Designing a minibinder against a DUF6894 domain

An arginine stands out on the target's helix, a positive charge at one end of a row of aspartates. Beside this helix run a largely acidic strand and a loop, which complete the site. The target is a DUF6894 domain-containing protein from Alphaproteobacteria, possibly one domain of it, and the binder has 94 residues. Nothing here is measured in a lab: every structure is predicted, and every outcome is judged from the computed interface.

Target sequence: MPRYYFDAYDQSDLTRDEEGIHCDLRSEIQERAIDALPDMARDALPNGPNHDFRIQVRDESDRVVFRATLTLTSEWFEGGPAR

Starting binder: STERYARKKATVDGDTLTVTVTVEEDGRTATFTAKIPLKDLGLKPGETKRERIRHNGKTILMLRLRLPEDGTPNLTAQAIALNLSSNLALFKVQ

Predicted structure:
Amino acid sequence: MPRYYFDAYDQSDLTRDEEGIHCDLRSEIQERAIDALPDMARDALPNGPNHDFRIQVRDESDRVVFRATLTLTSEWFEGGPAR
Amino acid sequence: STERYARKKATVDGDTLTVTVTVEEDGRTATFTAKIPLKDLGLKPGETKRERIRHNGKTILMLRLRLPEDGTPNLTAQAIALNLSSNLALFKVQ
Repeated sequence: MPRYYFDAYDQSDLTRDEEGIHCDLRSEIQERAIDALPDMARDALPNGPNHDFRIQVRDESDRVVFRATLTLTSEWFEGGPAR
Repeated sequence: STERYARKKATVDGDTLTVTVTVEEDGRTATFTAKIPLKDLGLKPGETKRERIRHNGKTILMLRLRLPEDGTPNLTAQAIALNLSSNLALFKVQ
């Protein structure tokens, strides 16, 4: 049964997954990767006006087979409080 | 930028979930092991529950735990490392 590894990027901070999960279907890989992103954001944000989270999925041959990114951007416009 | 290597393992042995996280950063290694009785998780069939494993007030692991509708135990754990460098400061270098 194939095993897939879900590496997590918080900005430039990479944590490599060395355990992996058995997945048979593309939808399982996709759902598990995407589902991790809100949890990462909940624990890391707020932290500045811009922030990127990424899950990158590798197979047992170290090939990247799927990537999902969650990006926060924010900005002030004129008319907000001065301070 | 920081690169860390995490080996995390979650296994179910009868009625106990065992989670081990080993983190390596810059030649330093830290290991944490938790054993959680499944009954203490309070999962019902079809339920998904997210658990934070904390060490000294910091989250070191986020688990996604699921019990399928048919009641067959199928617990999956997904480690989400949020800030591992502060956790390495909590262990002596070996």

In the starting model, the binder's first strand pairs with the target strand from L14 to E18. Binder R50, M62, R64, I80 and L82 face the target helix between R32 and D43. Every mutation is in the binder, and each mutant is built on and compared with the baseline, the best design so far.

Mutant 1. S86R ranks lower than the starting design. Binder S86, in the helix, has no stable contact with the target, and with arginine there the complex cannot be placed with confidence. The contacts do not explain the drop, and the baseline stays.

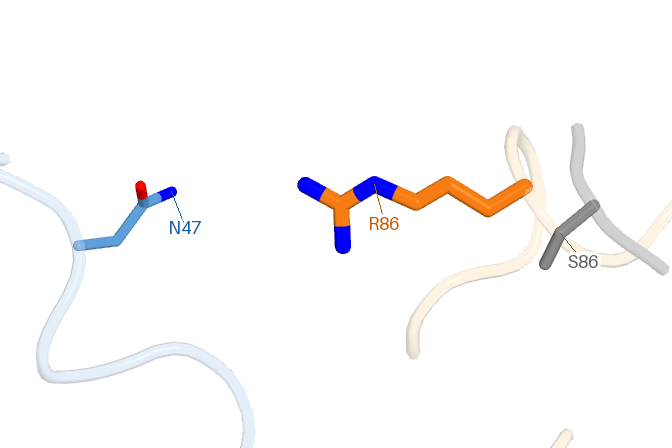
S86R laid onto the earlier pose near target N47, with the old side chain gray, the new one orange and target residues blue. Only one of the repeated predictions is pictured each time, with dashes for its possible hydrogen bonds; some don't hold up in repeat predictions, and the text doesn't count them.

Mutant 2. R4K with P73L lowers predicted affinity. Binder R4 forms a salt bridge with target D13 and backbone hydrogen bonds with target L14 and R16, while binder P73 lies in a loop without steady target contact. The mutant has no reliable pose. Lysine keeps the charge but lacks arginine's reach and hydrogen-bonding range, which may matter, though removing the proline could also be responsible.

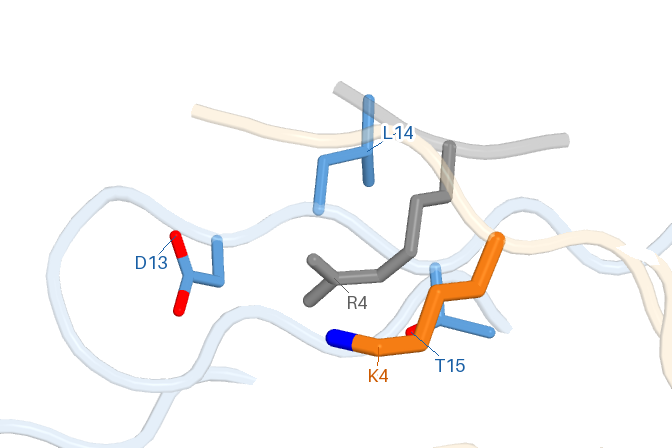
R4K beside target D13, L14 and T15.

Mutant 3. K8I with A79G ranks higher and becomes the baseline. In the first strand, isoleucine gives up the lysine's salt bridge to target D17 but still rests against target E19. Binder G79, in the sixth strand, only grazes target I21. Binder R4 gains packing and a hydrogen bond with target T15, while binder R50 loses its bridge to target D39. Isoleucine favors strand conformations and may steady the pairing, but neither mutation is tested alone.

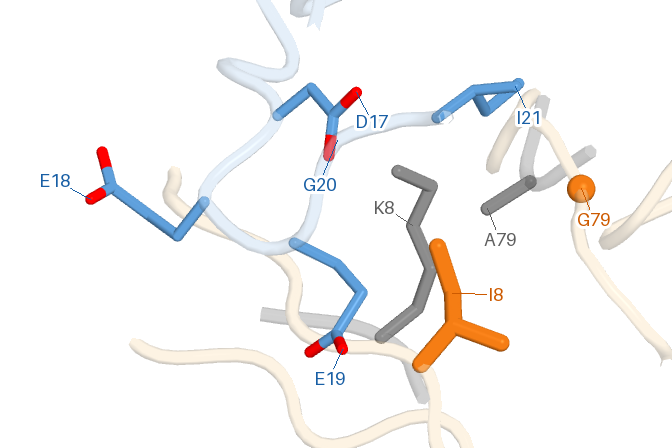
K8I and A79G with target D17 to I21.

Mutant 4. N56D leaves predicted affinity about the same. Neither side chain at this loop position holds a contact with the target, which probably explains why the added charge matters little. Binder T2 loses a backbone hydrogen bond to target S12 at no evident cost. The mutation is not kept.

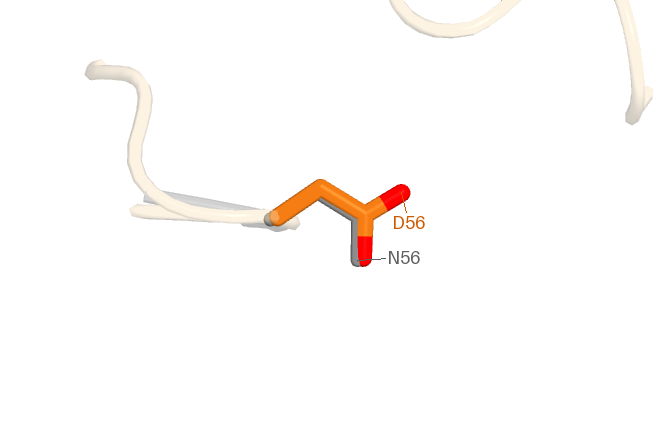
N56D, with no target residue close enough to draw.

Mutant 5. With Y5R, predicted affinity is higher. The tyrosine, in the first strand, lies against target R16 and E18. Arginine keeps the packing on target E18 and adds a salt bridge to it, which appears to outweigh placing a positive charge near target R16. This single mutation joins the baseline.

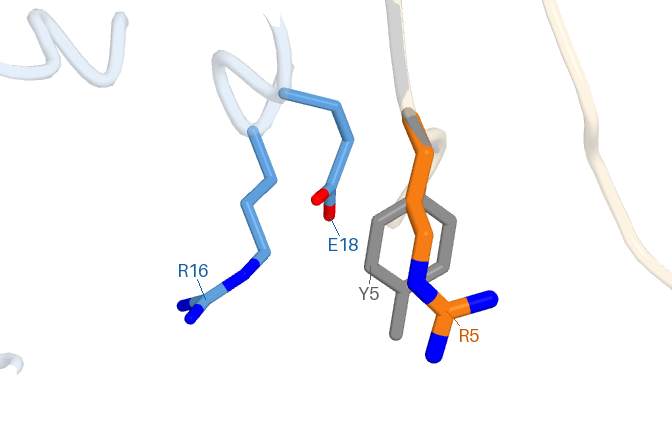
Y5R beside target R16 and E18.

Mutant 6. R52G, K58M and Q78R together rank lower and are dropped. Binder R52, in the fourth strand, loses its salt bridge to target D39, and binder K58, in the fifth, loses its packing on target D43. Position 78 moves from target I21 to target R32, setting arginine against arginine. Binder R4 also loses its bridge to target D13. New bridges from binder R7 to target E19 and binder R50 to target D39 evidently do not compensate, and any of the mutations could carry the cost.

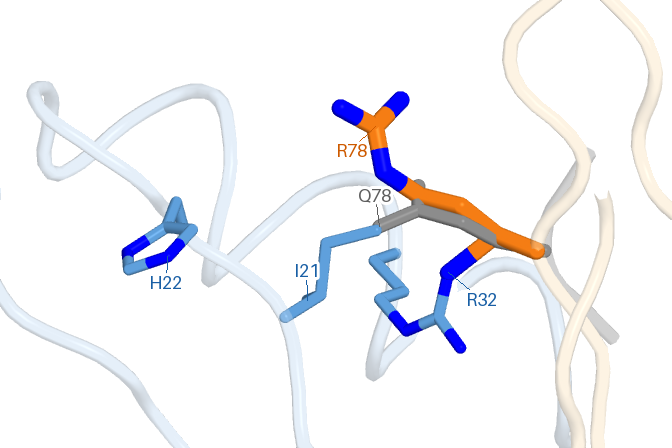
Q78R near target I21, H22 and R32, with the old binder laid onto the new pose.

Mutant 7. Predicted affinity falls with L84N. The leucine, in the binder's helix, packs against target T15, whereas asparagine only brushes target D10, M40 and D43. Binder M62 and L82 lose packing on the target helix, and binder R4 loses its bridge to target D13. A nonpolar side chain here seems to help seat the surrounding interface, so the baseline keeps leucine.

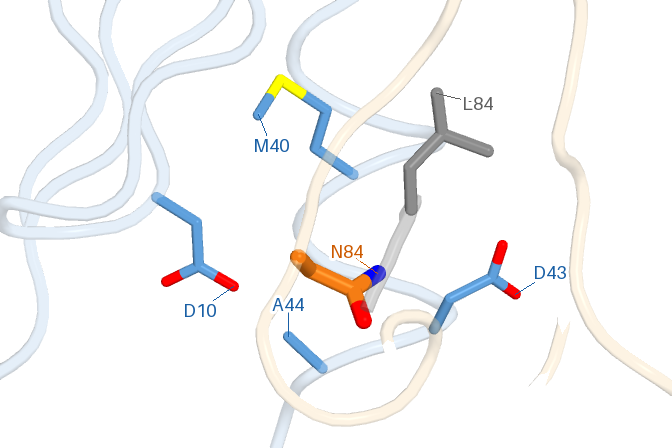
L84N near target D10, M40, D43 and A44, with the old binder laid onto the new pose.

Mutant 8. R4F with I80N ranks far lower, and no dependable pose emerges. Phenylalanine cannot reproduce the arginine's salt bridge to target D13 or its hydrogen bond to target T15. Binder I80, in the sixth strand, sits against target F6, I21 and R32, a largely nonpolar patch where an amide would probably fit poorly. The two effects cannot be separated.

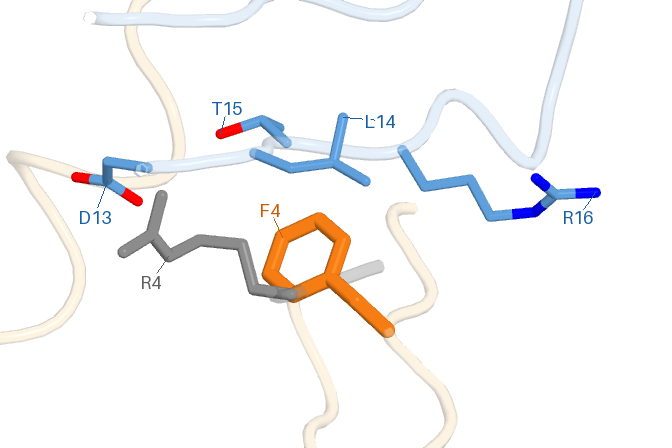
R4F laid onto the earlier pose beside target D13 to R16.

Mutant 9. R4L with A6E gives lower predicted affinity. Both positions keep their backbone hydrogen bonds to the target strand, so the side chains are the likely cause. Leucine loses the arginine's contacts with target D13 and T15. Glutamate packs against target T15 and D17 but brings its negative charge close to that aspartate. Neither is kept.

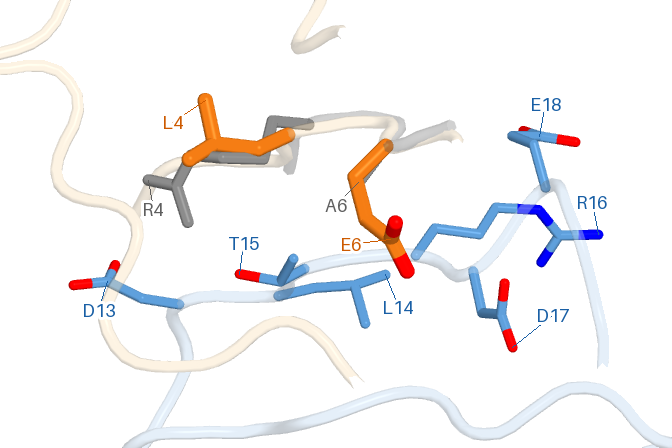
A6E and R4L along target D13 to E18.

Mutant 10. A6P ranks far lower on its own. The alanine's backbone forms hydrogen bonds with target R16 and E18, and with proline the prediction no longer settles on a pose. Proline has no amide hydrogen to donate and fits poorly in a paired strand, so it most likely breaks the pairing.

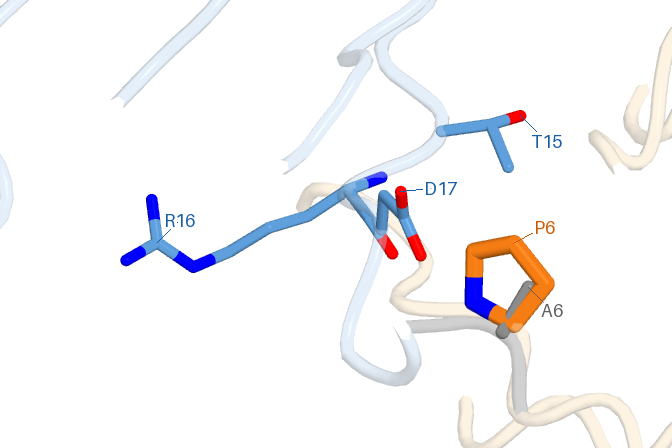
A6P laid onto the earlier pose beside target T15, R16 and D17.

Mutant 11. For A6K with L84M, predicted affinity is far lower. No trustworthy pose remains to show what happens to binder A6's backbone bonds or binder L84's packing on target T15. Lysine might be expected to suit nearby target D17, but its length could crowd the paired strands. The flexible methionine may contribute as well.

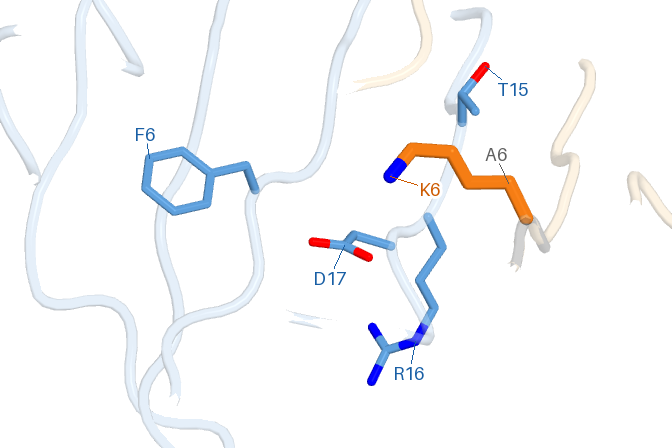
A6K near target F6, T15, R16 and D17.

Mutant 12. R5L with A6K also ranks far lower, again without a reliable pose. Leucine cannot form binder R5's salt bridge to target E18, so the lysine is not the only suspect. Still, glutamate, proline and lysine at position 6 all appear only in lower-ranking mutants, which suggests that it needs a small residue with an ordinary backbone.

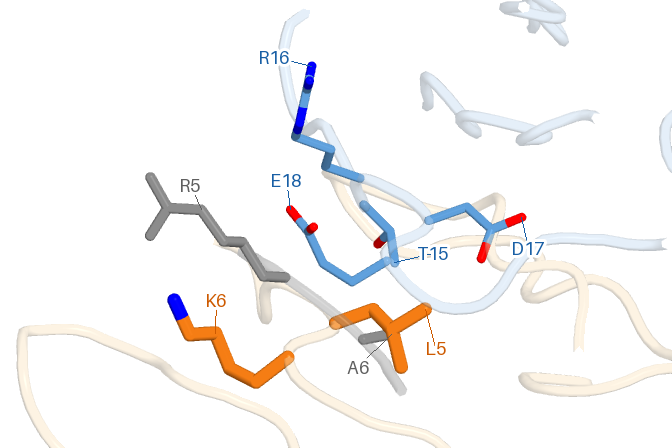
A6K and R5L laid onto the earlier pose along target T15 to E18.

Mutant 13. L82I, L84V and S86R raise predicted affinity, and all three enter the baseline. Loop position 82 stays on target M40 while shifting from target A36 to D39, and valine preserves the packing on target T15. Where the serine only skims target D13, binder R86 forms a salt bridge with target D10, packs on target A44 and hydrogen-bonds to target H51. Binder E3, R54 and K58 gain bridges to target R16, D39 and D43 respectively, while the binder's N-terminal tip loses contacts. S86R alone ranks lower in mutant 1, so its value seems to depend on context, perhaps the branched neighbors or the mutations kept since.

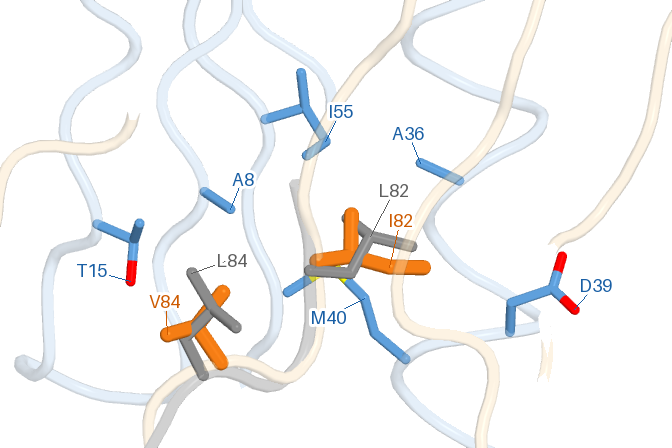
L82I and L84V with target A8, T15, A36, D39 and M40.

Mutant 14. R4M, L63V and Q78V rank far lower, leaving the pose uncertain. Methionine has much of arginine's length but not the charged tip that engages target D13 and T15. Valine at 78 cannot make the glutamine's side-chain hydrogen bonds to target H22. Binder L63, in the fifth strand, hardly reaches target R32, so any effect there may act through the binder's fold. No single cause is isolated.

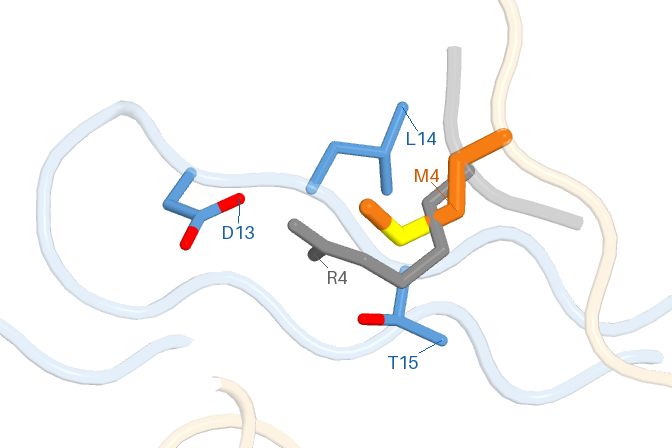
R4M laid onto the earlier pose beside target D13, L14 and T15.

Mutant 15. Predicted affinity is far lower with R4Q, Q78Y and N87K. Binder Q4 pairs with the target through its backbone but loses the side-chain contacts with target D13 and T15. Binder Y78 stays on target I21 and gains packing and a hydrogen bond with target R32, yet gives up the bonds to target H22. In the binder's helix, K87 loses the asparagine's hydrogen bond to target D43 and forms no bridge in its place. Salt bridges to target R16, E18 and D35 also disappear, so the cost may be shared.

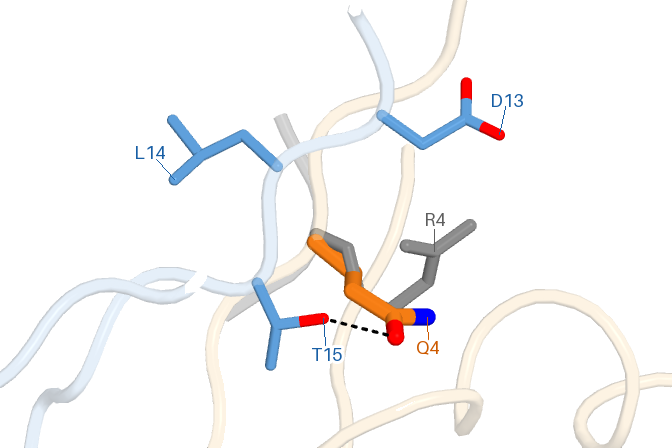
R4Q beside target D13, L14 and T15.

Mutant 16. R64F with R66H ranks higher, and both are carried forward. Binder R64, in the fifth strand, bridges to target E28 and hydrogen-bonds to the backbone of target H22, but presses against the like charge of target R32. Phenylalanine removes that repulsion and packs on target I21 and R32, a good setting for an aromatic ring. The gain comes despite lost bridges to target E18, D35 and D39. Position 66 makes no steady contact before or after, so F64 is the likelier contributor, though it is not tested alone.

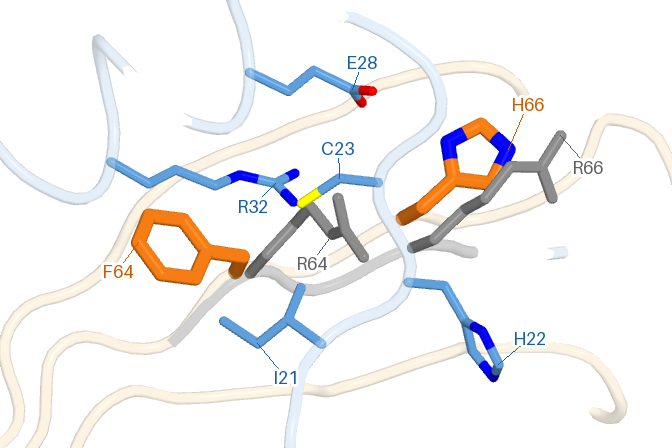
R64F and R66H near target I21, H22, E28 and R32.

Mutant 17. E3Q, R7P and I8F make predicted affinity far lower. Binder Q3 loses the salt bridge to target R16 and rests on target L14 instead, while binder F8 still packs on target E19. Binder P7 gives up the arginine's hold on target E18, and neighboring binder A6 loses its backbone bonds to target R16 and E18. Proline disrupting the strand is the most plausible reading, in line with A6P, although the other mutations may add to it.

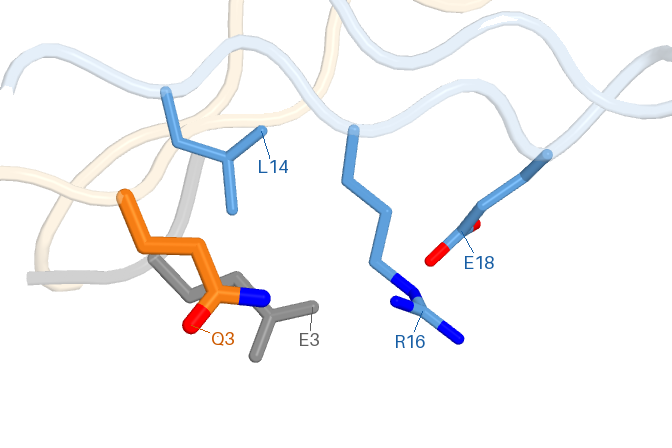
E3Q near target L14, R16 and E18.

Mutant 18. K9R with M62L ranks lower, conservative as both mutations are. Binder K9 forms a salt bridge with target E19, which arginine scarcely reaches. Binder M62, in the fifth strand, stretches across target D35, A36 and D39, while the shorter leucine covers only A36. Binder K58 and T59 also lose side-chain contacts with target D43 and D39. Shape seems to matter here beyond charge or hydrophobicity, and the baseline stays.

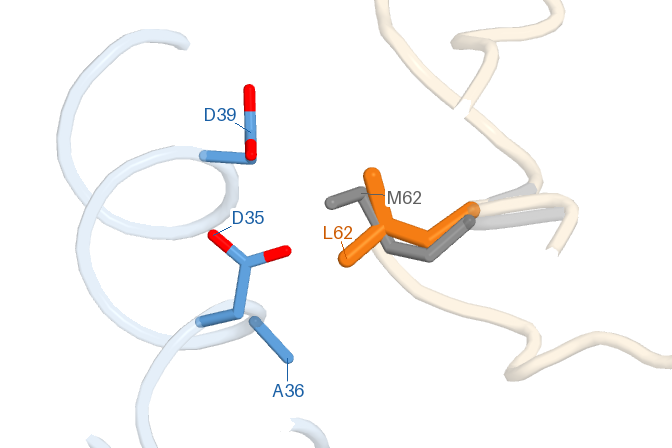
M62L beside target D35, A36 and D39.

Mutant 19. With I8R, F64Q and I82N, the design ranks far lower. Binder R8 gains a salt bridge to target D17 and a hydrogen bond to the backbone of target G20, but binder R4 and K9 lose their bridges. Binder Q64 keeps target R32 and lets go of target I21, while binder N82 loses the packing on target D39 and M40. Lost nonpolar packing probably outweighs the new polar contacts, though the mutations cannot be weighed separately.

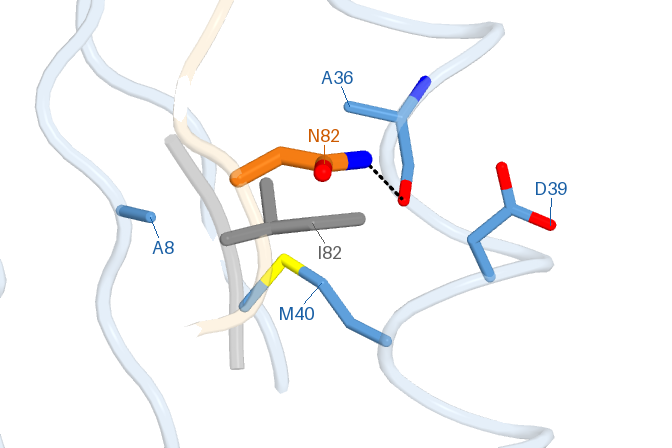
I82N near target A8, A36, D39 and M40.

The best design is mutant 16, carrying Y5R, K8I, R64F, R66H, A79G, L82I, L84V and S86R. It ranks far higher than the start, and its interface is predicted with confidence.

Final binder: STERRARIKATVDGDTLTVTVTVEEDGRTATFTAKIPLKDLGLKPGETKRERIRHNGKTILMLFLHLPEDGTPNLTAQGIAINVSRNLALFKVQ

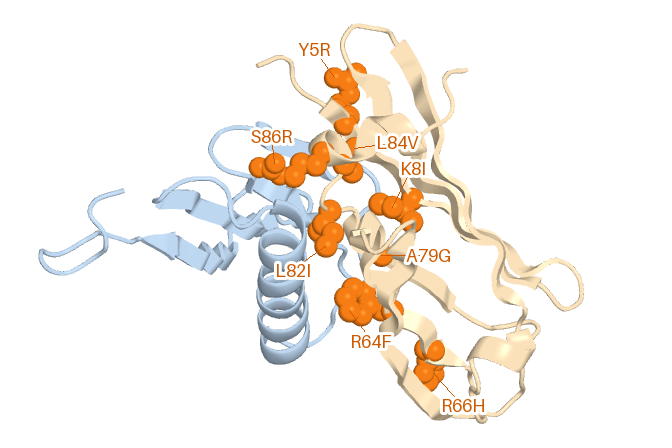
The whole final complex, with the target pale blue, the binder pale orange and the side chains that differ from the start as orange spheres.

The predictions favor a binder that pairs an unbroken strand with target R16 to E18, keeping alanine at binder position 6. They favor arginine at 4 for target D13 and T15, arginine at 5 beside target E18, and lysine at 9 for target E19. Every replacement of binder R4 ranks lower, though always alongside other mutations.

Across the target's helix and neighboring strands, the models prefer nonpolar packing: binder M62 on target D35, A36 and D39, binder F64 and I80 on target I21 and R32, binder I82 on target M40, and binder V84 on target T15. Around these, binder R50, R52 and K58 meet the helix's aspartates, binder Q78 and N87 hydrogen-bond to target H22 and D43, and binder R86 reaches target D10 in the final context. The predictions argue against proline in the pairing strand, long side chains at binder position 6, amides at the nonpolar packing positions, and positive charge facing target R32.